# Side-chain swaps in a minibinder against Rikenella thioredoxin C-2

Target, thioredoxin C-2 from Rikenella: MNLKELTDKELLGIVEACPERPGSWKPQGEHPVVLDFYVPWCKPCQAMVPLLEEVAGEYAGRVDFCQVNIDRERRTAVRFRVRHVPALIFISGGGVCRLETGAMTKAALREAVETMIRN

Starting minibinder, 90 residues: QRAVDFDWAYEIDPDGIVRFFIYVRRNPEEVYFFVRNYARENGIKALKLELKPRPKPAEPDGPKHKIILEIKREDLEEMDEALEEFKRAA

Predicted complex (target, then binder):
């Protein structure tokens, strides 16, 4: 419920290229964005969903959490150059992007979100 | 000039299996043979290697085929680099 599934077309309504930082992204809206990249049959990706839902709920109204199926959304997968799934990209309001690959603990996820908010 | 066009992602299972998803836009058989031959020539055991069509690409010129490759975790970095070099040489 707290995670929004994005298509290639919807992505450009959530984030935009950051003119101050070539090759980086910034949110279209007022909140930082966390993108969760997955494929449907990836077991570590599936295991992340309950953790992401819980943390997304803790930051509701402050951080937007979105999911991208990279098997389906090929333009987005190429654009962000994601290879290792699961992957999370933390897009700060200032256009600083951080990539985390592989499964994360809930504590690590919360810490990454707090770091993103400070940027 | 190889004229291949592909990209890939992978996941790592807790059991030490790495599963590559290789999405091929152009010349899928050439990409498949590269993967198979490279693995054989370099002692990488392909626990699974399949070439399959994709039913409905999201874009008209999107990848119409995918290759599923399963290897041991110890071989991940070598195979990943091999795909990078093959893509760059194309």
């Amino acid at each position: 419920m707290n995670l929004k599934e994005l298509t290639d077309k919807e992505l450009l309504g959530i984030v935009e290229a950051c003119p101050e930082r070539p090759g980086s992204w910034k949110p279209q809206g007022e909140h930082p964005v966390v993108l969760d990249f997955y494929v449907p049959w990836c077991k570590p990706c599936q295991a992340m969903v309950p953790l992401l839902e819980e943390v997304a709920g803790e930051y509701a109204g402050r951080v937007d959490f979105c999911q991208v199926n990279i098997d389906r959304e090929r333009r987005t997968a190429v654009r962000f150059r994601v290879r290792h799934v699961p992957a999370l990209i933390f897009i700060s309001g200032g256009g600083v992007c951080r990539l985390e690959t592989g499964a994360m603990t809930k504590a690590a996820l919360r810490e990454a979100v707090e770091t993103m908010i400070r940027n | 000039q190889r004229a291949v066009d592909f990209d890939w992602a992978y996941e790592i299972d807790p059991d030490g299996i790495v599963r590559f998803f290789i999405y091929v836009r152009r010349n899928p058989e050439e990409v498949y043979f590269f993967v198979r031959n490279y693995a054989r020539e370099n002692g990488i055991k392909a626990l699974k290697l399949e070439l399959k069509p994709r039913p409905k690409p999201a874009e008209p010129d999107g990848p119409k085929h995918k290759i599923i490759l399963e290897i041991k975790r110890e071989d991940l970095e070598e195979m990943d680099e091999a795909l990078e070099e093959f893509k760059r040489a194309a």

The site combined the target's V39–P44 segment, a largely charged stretch from I70 to V78, and the V82–V85 loop. Binder strand 1 ran along that loop, with Y10 making backbone hydrogen bonds to target R83 and V85. On strand 2, binder F21 lay against target V39 and W41, and binder Y23 against target D71 and R74.

All structures and outcomes here are computed predictions that have not been checked by experiment. Each trial was built on the incumbent, the best design so far, and compared with it.

## Trial 1: E59D

E59D scored level with the incumbent and was not kept. The binder's loop glutamate had sat near the like charge of target D8, whereas the shorter aspartate only grazed target R72. Elsewhere, target R74 gained a salt bridge with binder D5 but also a like-charged neighbour in binder K87, and binder E11 left target C42. These changes may have cancelled out.

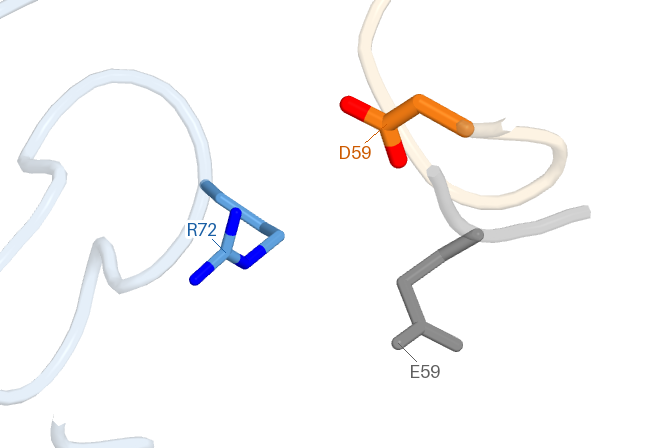
E59D near target R72, with the old binder laid onto the new pose, the old side chain gray, the new one orange and target residues blue. The close-ups each come from a single predicted structure, whose polar contacts are dashed; the text follows the consensus of the predictions, so the two can differ.

## Trial 2: I12Y+R54K

The pair I12Y+R54K scored below the incumbent. Binder I12, on strand 1, had rested on target H84, while loop residue R54 held target D71 through a salt bridge and a hydrogen bond to its backbone. The variant could not be placed reliably. Tyrosine's bulk or lysine's more limited hydrogen bonding could have been responsible.

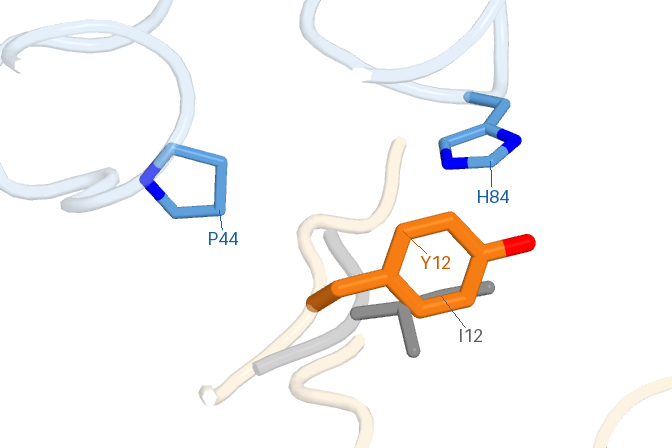
I12Y laid onto the earlier pose, beside target P44 and H84.

## Trial 3: D80A

With D80A, the design fell far below the incumbent and had no dependable pose. Binder D80, in helix 2, had only brushed target R83, so direct contact does not explain the size of the drop. The acid may have supported the binder's fold or attracted the arginine from a distance.

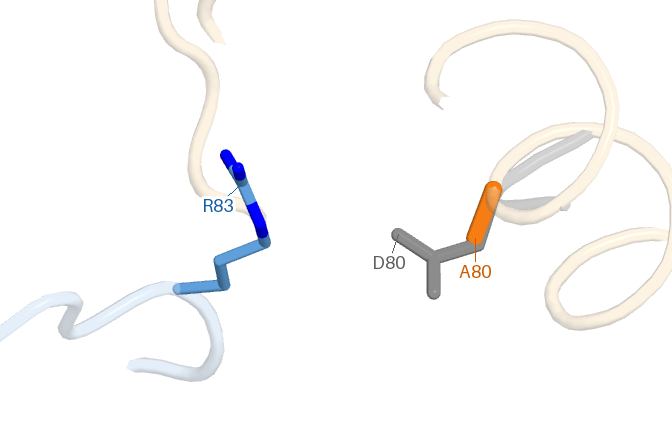
D80A superimposed on the earlier pose, with target R83.

## Trial 4: A9K

A9K scored far below the incumbent. The alanine's methyl group, on strand 1, had sat against target R83, and with lysine no clear binding mode emerged. A long, charged side chain probably lacked room so close to the paired backbones.

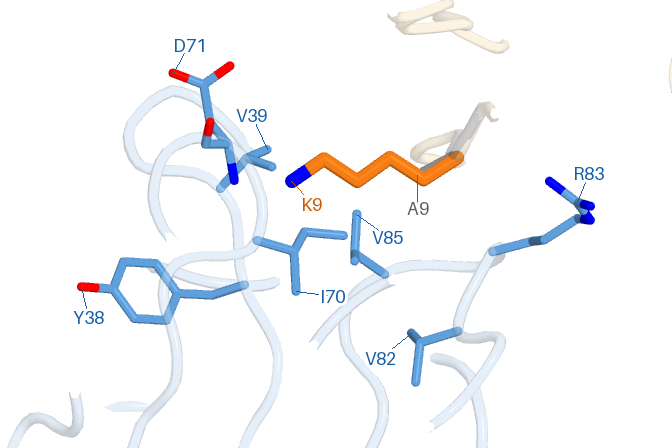
A9K laid onto the earlier pose, among target V39, I70, R83 and V85.

## Trial 5: D7W+I12F

Together, D7W+I12F landed below the incumbent. Binder D7 had formed a salt bridge with target R83, and binder I12 had touched target H84. Placement became uncertain with the two aromatics on strand 1. Tryptophan cannot replace an ion pair, although its effect could not be separated from that of phenylalanine.

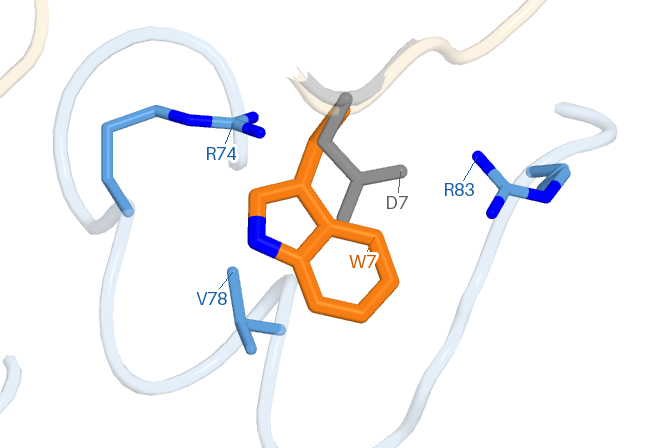
D7W overlaid on the earlier pose, with target R74, V78 and R83.

## Trial 6: Y23W

Y23W scored far above the incumbent and replaced it. Tryptophan kept the tyrosine's packing against target D71 and R74, reached target I70 and added a hydrogen bond to D71. Binder K66 also gained a salt bridge to that aspartate. The indole likely suited this patch because it offers both a broad nonpolar face and an NH donor.

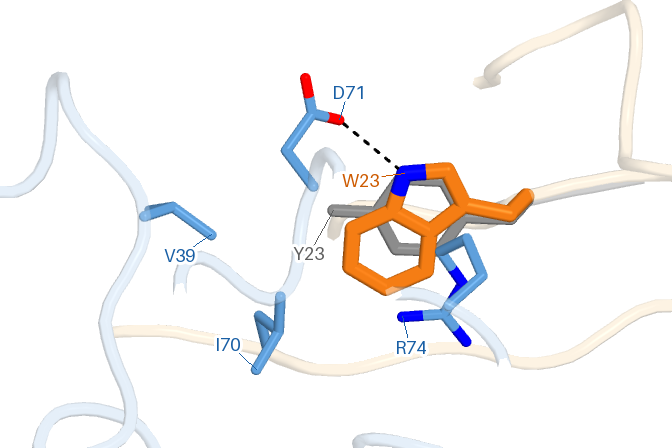
Y23W with target V39, I70, D71 and R74.

## Trial 7: A9E

A9E came in far below the new incumbent. Alanine had fitted against target R83, but the glutamate variant yielded no trustworthy pose. Since both charges had now fared badly at this position, size looked a likelier cause than the sign of the charge.

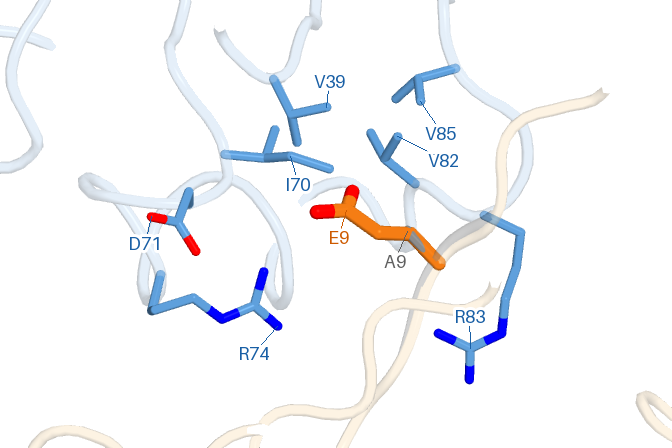
A9E laid onto the earlier pose, among target I70, D71, R83 and V85.

## Trial 8: F21M

F21M scored above the incumbent and was carried forward. Methionine met the same target residues as phenylalanine, V39 and W41, while binder R54 lost its salt bridge to target D71. The contacts alone do not account for the gain, though a flexible thioether may have fitted this nonpolar surface more closely than a rigid ring.

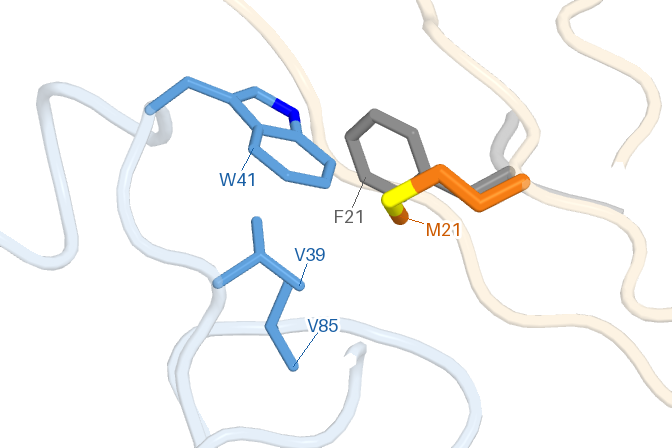
F21M with target V39, W41 and V85.

## Trial 9: E11R

The charge reversal E11R put the design far below the incumbent. Both side chains on binder strand 1 touched target C42, so no change of partner explained the result. A long, positive residue may have been poorly tolerated near target K43.

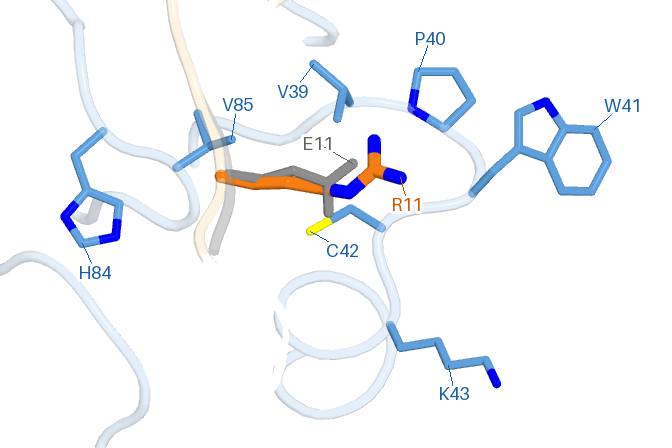
E11R beside target W41, C42, K43 and V85.

## Trial 10: Y10L

Y10L also scored far below the incumbent. Besides pairing with the target backbone, binder Y10 had leaned on target R83 and H84. The leucine variant had no reliable placement. Leucine can make the same backbone bonds, which suggests that the flat ring helped seat the strand.

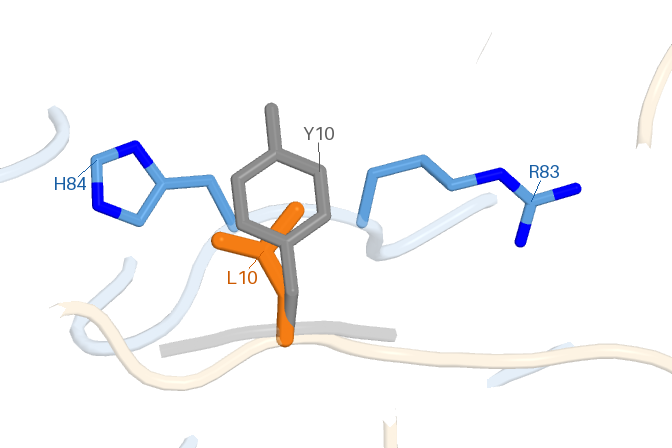
Y10L superimposed on the earlier pose, with target R83 and H84.

## Trial 11: E11N+E59D

E11N+E59D scored above the incumbent, and both swaps were kept. Binder N11 retained the contact with target C42 and added target V85, while binder P14 settled against target K43. In the loop, D59 preserved the salt bridge that E59 had by then formed with target R75, packed less against it and avoided target D8. Binder D61 lost its own bridge to R75.

E59D alone had been neutral, which hints at a role for the compact, uncharged asparagine, but that comparison came from an earlier incumbent.

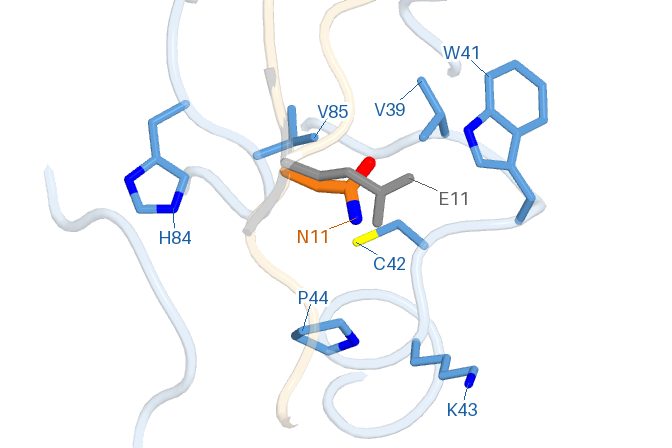
E11N with target C42, K43, P44 and V85.

## Trial 12: W23A

W23A dropped the design far below the incumbent. The indole's hydrogen bond and its packing across target I70, D71 and R74 gave way to a glancing contact with D71. The binder shifted: its A9 moved from target R83 to V85, its D7 left target V78, and its M21 replaced N11 against target C42. A new salt bridge from binder D5 to target R74 apparently could not compensate for the missing ring.

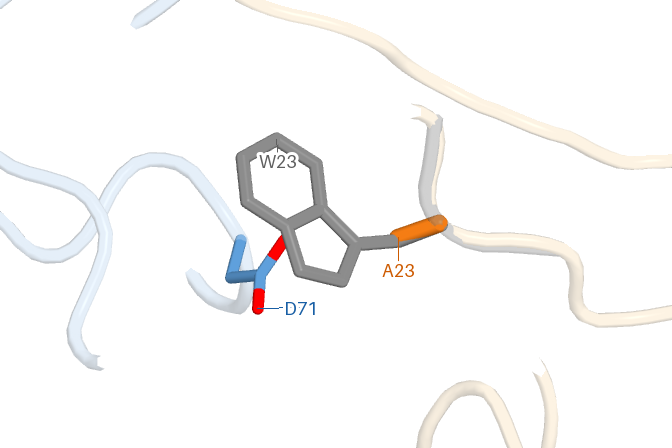
W23A near target D71, with the old binder laid onto the new pose.

## Trial 13: Y10T+I12R

The combination Y10T+I12R scored below the incumbent. Threonine preserved the backbone pairing with target R83 and V85 but exchanged the tyrosine's packing for a hydrogen bond to target H84. Binder R12 met H84 as isoleucine had, and binder P14 lost target P44. A cost from removing the ring would agree with Y10L, though arginine may have contributed.

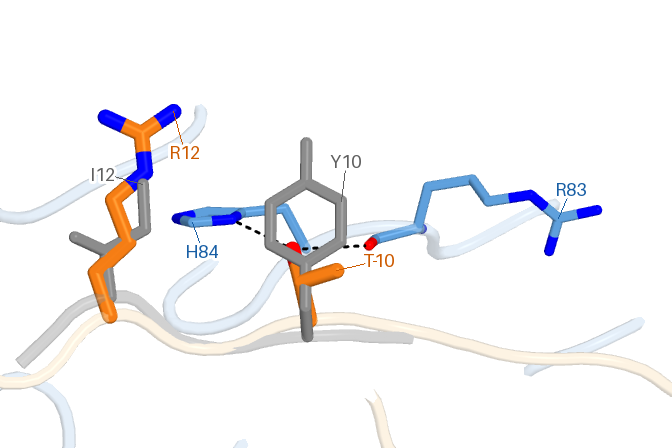
Y10T+I12R with target R83 and H84.

## Trial 14: D7Q

D7Q finished below the incumbent. By this stage binder D7 formed salt bridges with both target R74 and R83 and touched target V78. Glutamine kept only the V78 contact. Although binder D80 picked up a bridge to R83, the two arginines seemed to favor a negative charge at position 7.

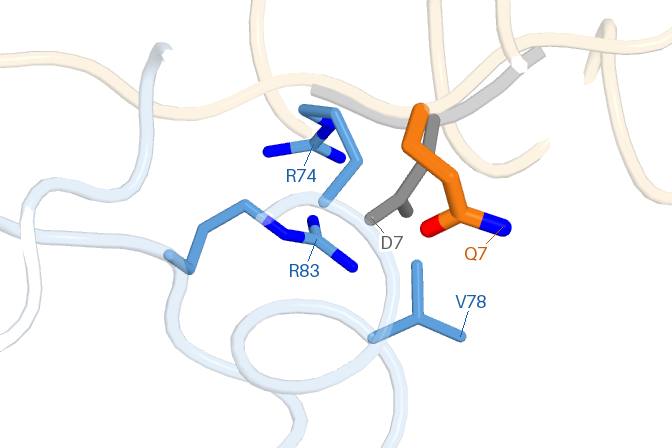
D7Q with target R74, V78 and R83.

## Trial 15: D7E+W23G

With D7E+W23G, the design scored below the incumbent. Glutamate kept the bridges to target R74 and R83, packing against R74 instead of V78. Glycine merely skimmed target W41 and D71. The pose moved much as it had with W23A, and binder N11 lost target C42 and V85. Removal of the indole was the likelier cause, but neither swap was isolated.

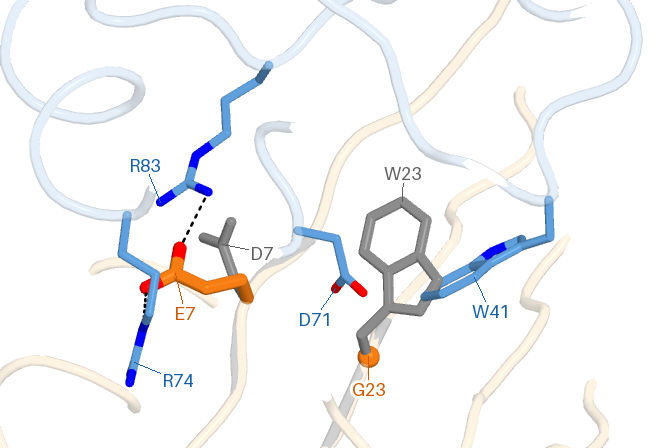
D7E+W23G with target W41, D71, R74 and R83, the old binder laid onto the new pose.

## Trial 16: A9F+I12Y

A9F+I12Y ended far below the incumbent. Phenylalanine reached beyond alanine's partner, target R83, to target V39, I70 and V85, and binder Y12 stayed on target H84. However, binder N11 lost target C42, and binder P14 lost target K43 and P44. The added bulk may have levered the end of strand 1 away from the target.

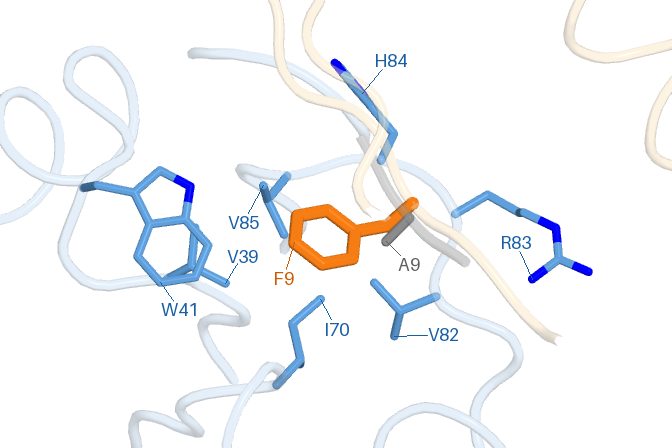
A9F among target V39, I70, R83 and V85.

## Trial 17: W23E

W23E scored far below the incumbent, and its position on the target was unresolved. Tryptophan had covered target I70 and R74 and donated a hydrogen bond to target D71. Glutamate offers neither that surface nor the donor, and would probably repel the aspartate.

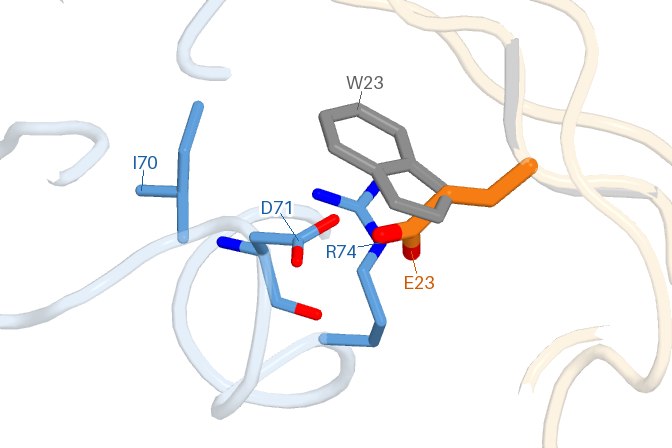
W23E overlaid on the earlier pose, with target I70, D71 and R74.

## Trial 18: N11S+P63I

N11S+P63I came out below the incumbent. Serine kept asparagine's contact with target C42 but not V85, while isoleucine lay against target R74 as the loop proline had. Binder P14 parted from target K43 and P44, and binder D59 lost its bridge to target R75. Serine's shorter reach or a loop loosened by the loss of proline could explain the decline.

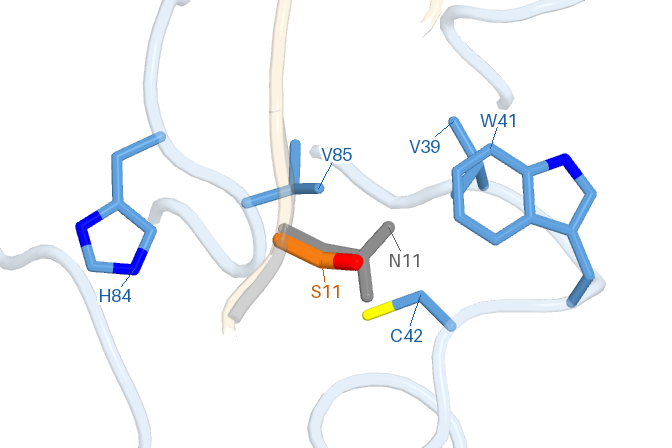
N11S with target W41, C42, H84 and V85.

## Final design: E11N+F21M+Y23W+E59D

The incumbent from trial 11 was the best of the series. It scored far above the start, and its interface was predicted with confidence.

Final sequence: QRAVDFDWAYNIDPDGIVRFMIWVRRNPEEVYFFVRNYARENGIKALKLELKPRPKPADPDGPKHKIILEIKREDLEEMDEALEEFKRAA

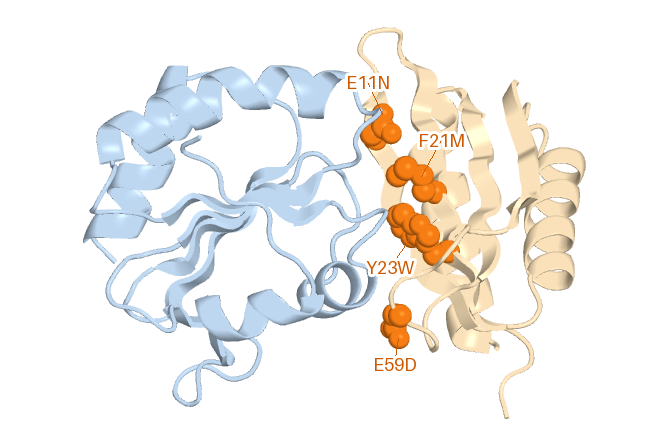
The final complex, with the target pale blue, the binder pale orange and the side chains that differ from the start as orange spheres.

## What this target wants from a binder

The predictions favor a strand paired with the backbone of target R83 and V85. Along that binder strand, they prefer an acid at 7 for target R74 and R83, a small alanine at 9, and tyrosine at 10 against target R83 and H84. Asparagine at 11 and isoleucine at 12 also look suitable, though their support comes from paired swaps.

On binder strand 2, tryptophan at 23 gave the largest predicted gain, covering target I70, D71 and R74 and hydrogen bonding to D71. Methionine at 21 is favored over phenylalanine against target V39 and W41. Around this core, the modelled charges are complementary: binder D59, K66 and E84 meet target R75, D71 and R83, respectively.

The predictions argue against larger residues at binder position 9, arginine at 11, removing the rings at 10 or 23, and neutralizing binder D7 or D80.